Engineer: The starting design is an 81-residue minibinder against a DUF721 domain-containing protein from a Saprospirales bacterium.

Target sequence: MMFKKSNEQKLGDILKQFSSKRKIKPGYDQYRVKKWWHENMGGMINEQTSGIYLKHKALYISVSSASLRSELNMSRDALREKINRELDGEVVEKIIVR

Starting binder: QSELSEAKQLMEKLGEEHRKEFARELLEFMNMFRKFIRRQIREALKKDPSIPESEIYRRYRKKFEKLFKEFLEIFKNYPNQ

Here is the predicted structure of the unmutated complex.
Amino acid sequence: MMFKKSNEQKLGDILKQFSSKRKIKPGYDQYRVKKWWHENMGGMINEQTSGIYLKHKALYISVSSASLRSELNMSRDALREKINRELDGEVVEKIIVR
Amino acid sequence: QSELSEAKQLMEKLGEEHRKEFARELLEFMNMFRKFIRRQIREALKKDPSIPESEIYRRYRKKFEKLFKEFLEIFKNYPNQ
């Protein structure tokens, strides 16, 4: 899909559109999810997050706190929906907390 | 050109198979951006036939730098096999 003309915001989408039907899309999606996590989950959750990666639309989250693990497990669907909404796509199909 | 230097540095850190993929994707990314800029030049000339092309390149320089760095981040976080 070509960029829409006339709008500076459309330039901001160039990498998303470039990536959308290419082999690099999984890497781009992982970059975006990792960035989103860092920017949106706050310092305490990030400090307790020992690993995060996206493989085949499954988001793997490794945490060092049993209470955080329990909270994330209870919130998987809401978290998935929020991530997909804010990244404007079907980036994550399921979340696996470890 | 600092972008070429950044691309070479990343390429040196990538494995051989990933280097070929990076080089192909980089070329396609640059071609897509070049086509975008050519379109902006045509549209600007329609509105102001006297505008120099260098002004259009100047307007998009910082935006290109940001997009290029984001493009490179894709390969720094390349998925494990």

How does it sit?

Analyst: Every structure and binding outcome here is a computational prediction, not a measurement. The binder's second and third helices meet the target's N-terminal region. Binder Phe29, Met32, Phe36, Leu67 and Phe71 cover a hydrophobic strip of target Leu11, Ile14, Leu15 and Phe18. Binder Glu25 forms a salt bridge with target Arg22, and binder Lys63 with target Glu8.

Engineer: What does F33L do, in helix 2?

Analyst: It is predicted to improve binding and becomes the current lead. Binder Phe33 only grazes target Leu11 and Ile14, whereas leucine rests against Ile14, perhaps fitting better than a rigid ring. Binder Gln40 and Glu70 also gain hydrogen bonds to target Asn7 and Tyr31, respectively.

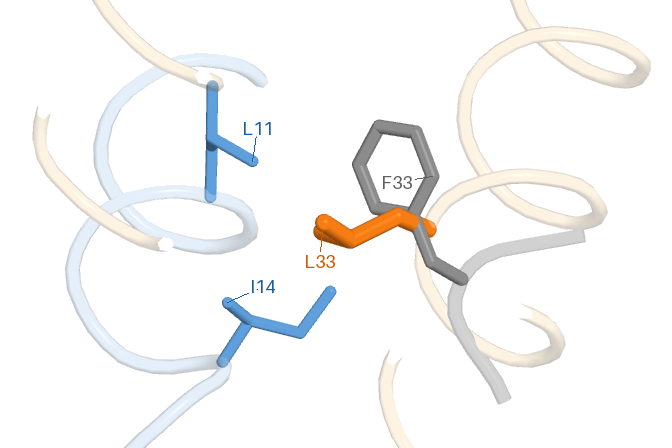
F33L beside target Leu11 and Ile14, with the old side chain gray, the new one orange and target residues blue. Each close-up shows one of several predicted models, with close polar atoms joined by dashes; only those that persist from model to model count as bonds in the text.

Engineer: And F29V+E70M+I74Y?

Analyst: Predicted affinity decreases sharply, and no reliable pose emerges. Valine shrinks the side chain covering target Leu15 and Phe18, methionine cannot keep Glu70's hydrogen bond to target Tyr31, and tyrosine may crowd target Ile24 and Gly27. Any of these could be responsible.

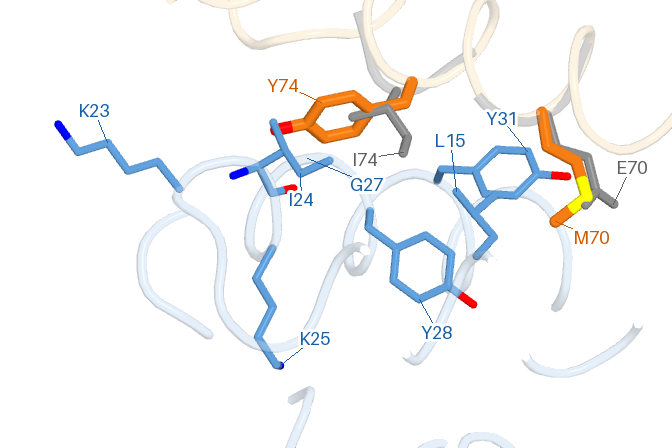
I74Y and E70M overlaid on the earlier design's pose, near target Leu15, Ile24, Gly27, Tyr28 and Tyr31.

Engineer: What about F29W+K47L?

Analyst: This mutant is far less likely to bind, by the model, and has no dependable placement. Binder Lys47 makes no stable target contact, so suspicion falls on tryptophan being too bulky against target Leu15 and Phe18, though neither mutation is isolated.

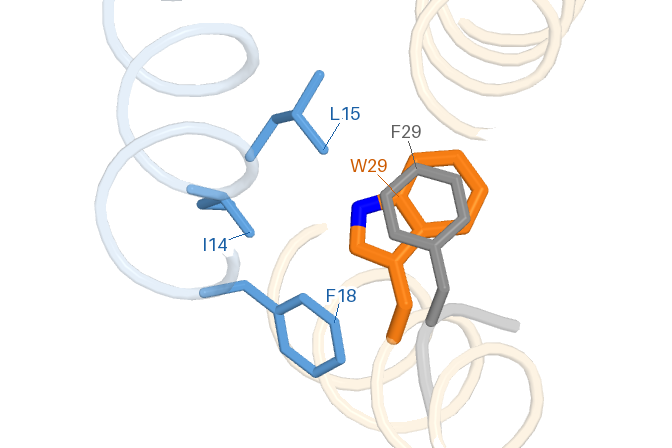
F29W with target Ile14, Leu15 and Phe18.

Engineer: How does E25Q+E73K fare?

Analyst: It is computed to be strongly unfavorable, leaving the pose uncertain. Binder Glu25 loses the charge that pairs with target Arg22, while the charge of binder Glu73, beside target Tyr31, is reversed. Both changes may suit this lysine-rich target region poorly.

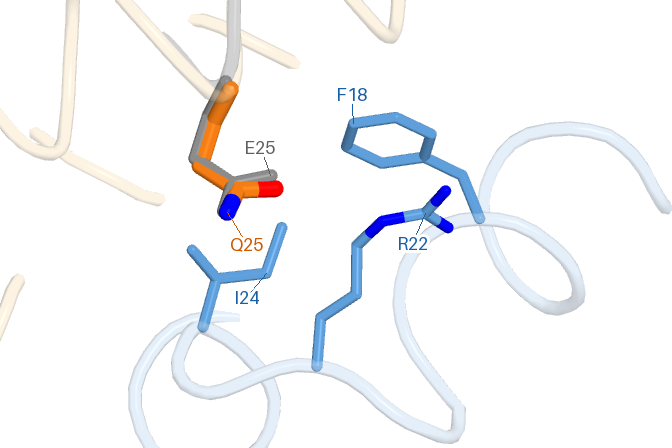
E25Q with target Phe18, Arg22 and Ile24.

Engineer: What happens with E70W alone?

Analyst: It is predicted to impair binding severely, with no trustworthy pose. Binder Glu70 lies against target Tyr31 and hydrogen-bonds to it. Tryptophan probably sacrifices that bond and adds more bulk than the site accepts.

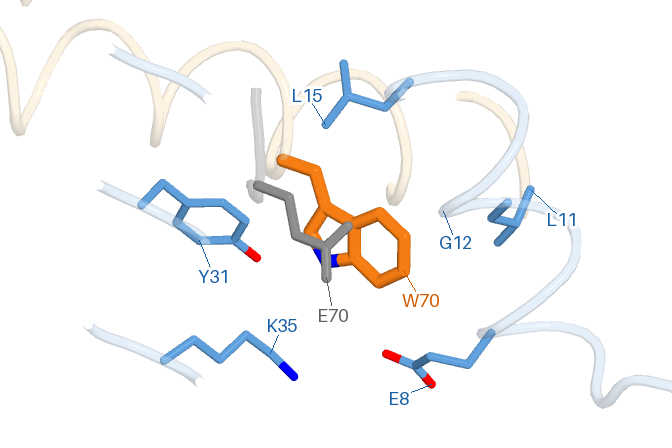
E70W with target Leu11, Leu15, Tyr31 and Lys35.

Engineer: And I74V+Y78Q?

Analyst: Predicted affinity increases, making this the current lead. Binder Val74 keeps isoleucine's contacts with target Leu15, Ile24, Gly27 and Tyr28 and adds Tyr31. In the loop after helix 3, binder Tyr78 hardly reaches target Ile24, but glutamine nestles against Ile24 and Gly27 and hydrogen-bonds to the backbone of Lys23 and Gly27. Binder Asn77 also bonds to target Gln30. The smaller side chains may let this end settle closer, but their contributions cannot be separated.

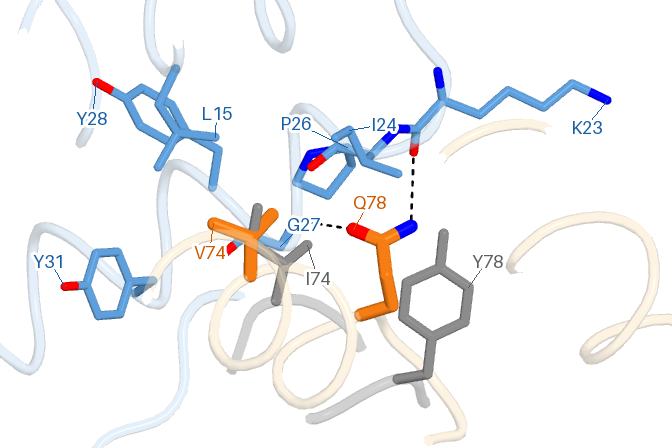
I74V and Y78Q with target Lys23, Ile24, Gly27, Tyr28 and Tyr31.

Engineer: Does R34K matter?

Analyst: Predicted binding is essentially unchanged, so it is not kept. This helix 2 position retains its charge, and neither side chain steadily touches the target.

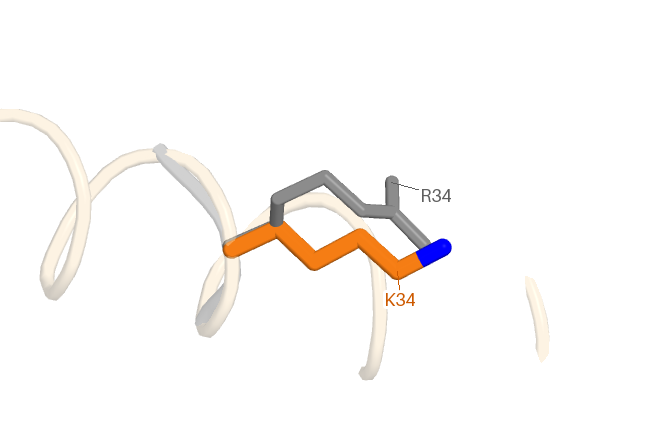
R34K, with no target residue close enough to draw.

Engineer: What about L67T+F71L, in helix 3?

Analyst: The pair is computed to be highly unfavorable and yields no convincing pose. Binder Leu67 covers target Leu11, and binder Phe71 covers target Leu15 and Phe18. Shrinking both may thin the hydrophobic core, and threonine is also polar and a poorer helix former.

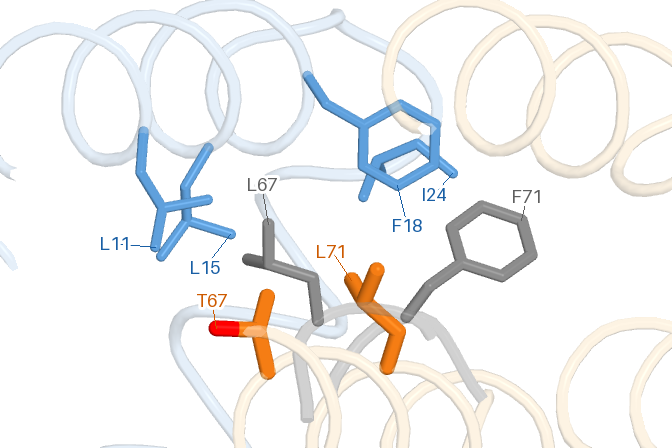
L67T and F71L with target Leu11, Leu15, Phe18 and Ile24.

Engineer: And F22Y+F64L+F71L?

Analyst: This mutant is more likely to bind, by the model, and becomes the current lead. Binder Leu64 still meets target Leu11, and binder Leu71 still meets target Leu15 and Phe18. Binder Phe22 has no lasting contact, but tyrosine leans on target Lys23 and Ile24. Binder Glu21 gains a salt bridge and a backbone hydrogen bond with target Lys23, while binder Glu25 loses its bridge to target Arg22. No single mutation earns the credit. Leu71 is tolerated here, which casts suspicion on L67T in the previous mutant.

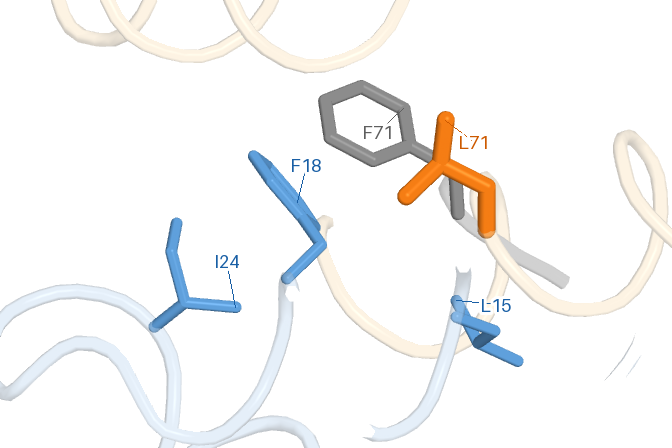
F71L with target Leu15, Phe18 and Ile24.

Engineer: How about Y22I+R39M+Q40E?

Analyst: Predicted affinity decreases steeply, and the binder cannot be placed reliably. Isoleucine removes the ring lying on target Lys23 and Ile24. Binder Arg39 and Gln40 only brush the target, near Asn7, Glu8 and Gln9, but a new glutamate could repel Glu8. The cause is unresolved.

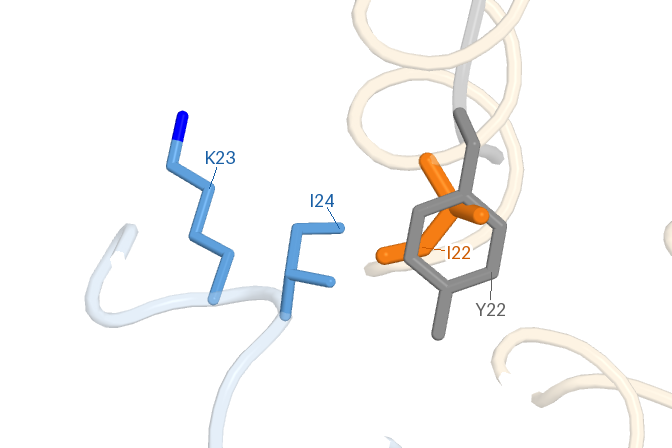
Y22I with target Lys23 and Ile24.

Engineer: What does E3P do, in helix 1?

Analyst: It is computed to be about neutral and is not carried forward. Neither residue engages the target. A hydrogen bond appears between binder Arg39 and target Gln9, without evident benefit.

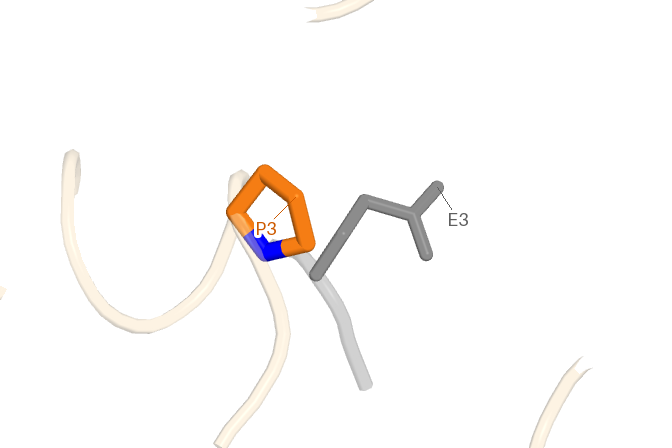
E3P, with no target residue in drawing range.

Engineer: And E25L+M32Q+L67I?

Analyst: Together they are predicted to impair binding greatly. In the current lead, binder Glu25 forms a salt bridge with target Lys23, which leucine loses. Binder Met32 lies across target Ile14, Gln17 and Phe18, whereas polar glutamine only skims Ile14. Binder Ile67 keeps target Leu11 but loses Leu15. Weaker charge pairing and weaker packing may both contribute.

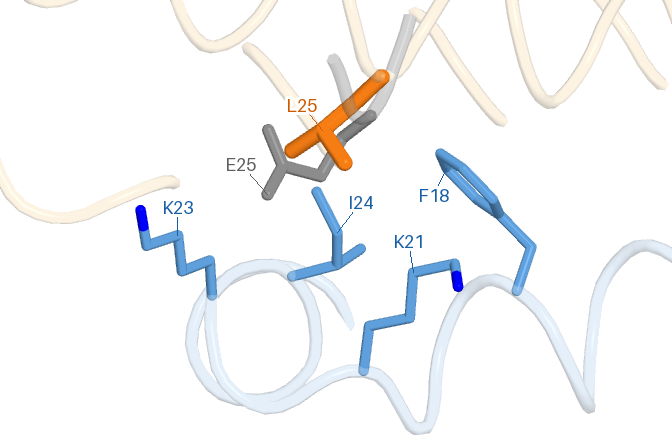
E25L with target Phe18, Lys21, Lys23 and Ile24.

Engineer: What about K63A, in helix 3?

Analyst: It is computed to be favorable and becomes the current lead. By this stage binder Lys63 shows no salt bridge and scarcely reaches target Leu11. Alanine sits against target Asn7, Glu8 and Leu11, and binder Arg59 and Tyr60 gain hydrogen bonds to Asn7. A few hydrophobic contacts elsewhere disappear, but removing the long side chain seems to let the helix approach more closely.

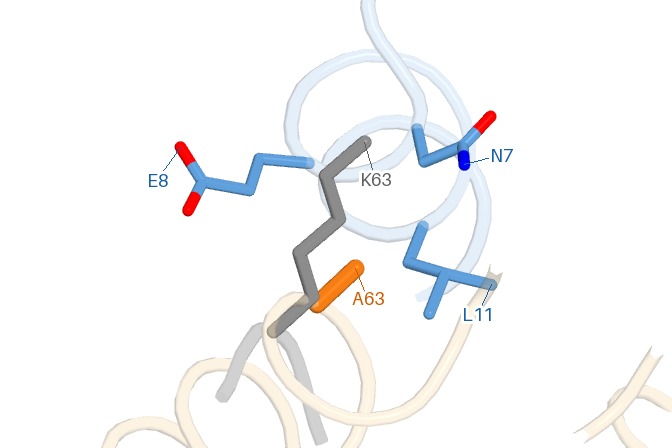
K63A with target Asn7, Glu8 and Leu11.

Engineer: And E25L on its own?

Analyst: Predicted affinity decreases. Leucine keeps target Phe18 but loses Ile24 and the Lys23 salt bridge. Binder Glu21's backbone bond and binder Tyr22's packing go too, suggesting that Glu25 organizes this patch. A new bridge from binder Glu28 to target Arg22 does not compensate. The loss is milder than with M32Q and L67I included, hinting that one or both add harm, although the lead has since changed.

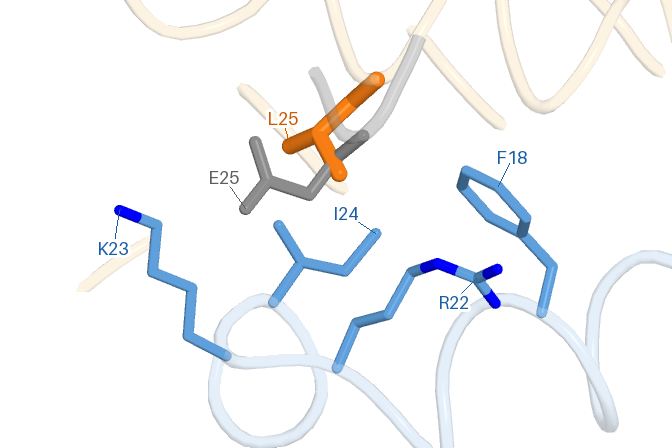
E25L with target Phe18, Arg22, Lys23 and Ile24.

Engineer: How does E25L+R61K compare with the current lead?

Analyst: It is less likely to bind, by the model. Binder Leu25 again touches only target Phe18, and binder Glu21 also lets go of target Lys23. Binder position 61 stays clear of the target either way, so E25L is the likely cause.

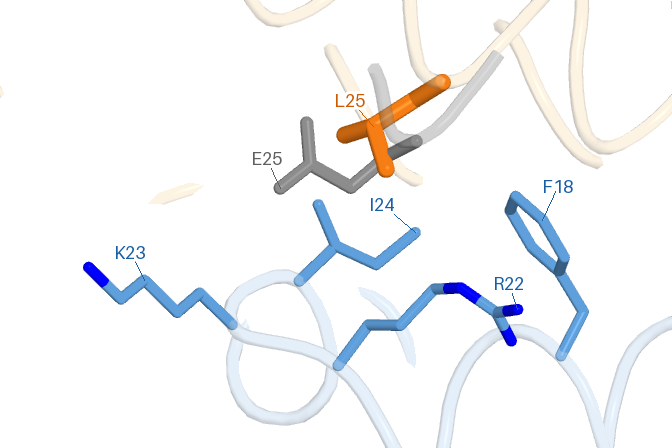
E25L in the double mutant, with target Phe18, Arg22, Lys23 and Ile24.

Engineer: What about Q1P+R42K+I56V?

Analyst: Predicted affinity barely moves, and the current lead stays. None of these binder positions has a stable target contact before or after.

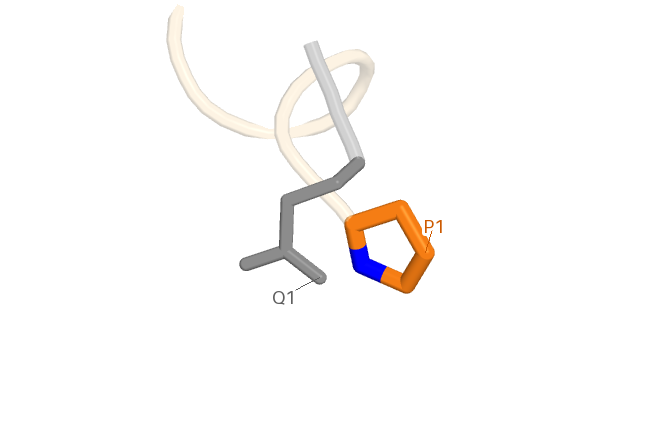
Q1P, with no target residue near enough to show.

Engineer: And Q78N?

Analyst: It is predicted to impair binding. In the current lead, binder Gln78 rests on target Ile24 and Gly27 and hydrogen-bonds to both backbones. Asparagine bonds to the backbone of target Lys23 instead and, of the two, touches only Gly27. Being one carbon shorter, it probably cannot span the same site.

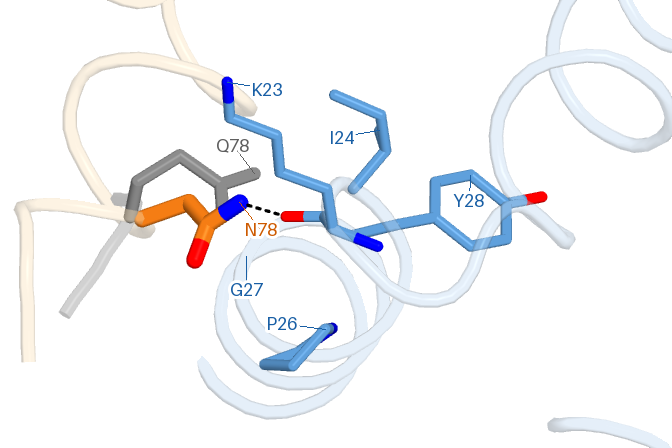
Q78N with target Lys23, Ile24, Pro26, Gly27 and Tyr28.

Engineer: Which design comes out best?

Analyst: The one carrying F22Y+F33L+K63A+F64L+F71L+I74V+Y78Q. It is far more likely to bind than the starting design, by the model, and its interface is confidently predicted.

Final binder: QSELSEAKQLMEKLGEEHRKEYARELLEFMNMLRKFIRRQIREALKKDPSIPESEIYRRYRKALEKLFKELLEVFKNQPNQ

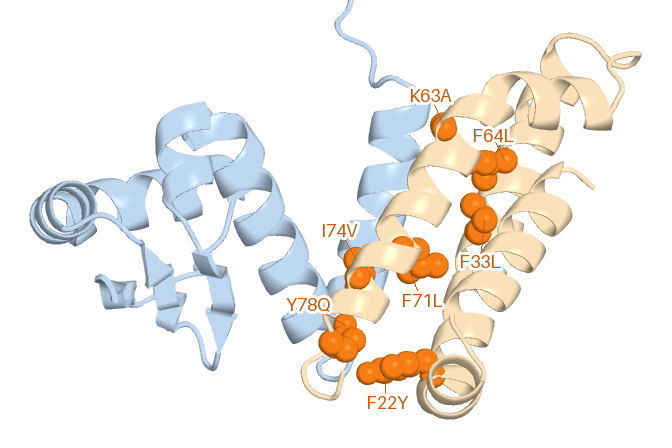
The final complex, with the target pale blue, the binder pale orange and side chains that differ from the start as orange spheres.

Engineer: So what does this target want from a binder?

Analyst: The predictions favor a closely fitted hydrophobic cover over target Leu11, Ile14, Leu15 and Phe18, supplied by binder Phe29, Met32, Phe36, Leu64, Leu67 and Leu71. Bigger is not necessarily better: leucine is preferred to phenylalanine at binder position 33, and alanine to lysine at 63.

Around that core, they favor specific polar partners. Binder Glu21 and Glu25 pair with target Lys23, with binder Tyr22 alongside. Binder Glu70 hydrogen-bonds to target Tyr31, and binder Gln78 reaches the backbone of target Ile24 and Gly27.

Avoid leucine at binder position 25, tryptophan at 70 and asparagine at 78. Resizing Phe29, putting polar residues at 32 or 67, and placing tyrosine at 74 also look risky, though that evidence comes only from combined mutations. The substitutions confined to positions away from the target make little predicted difference.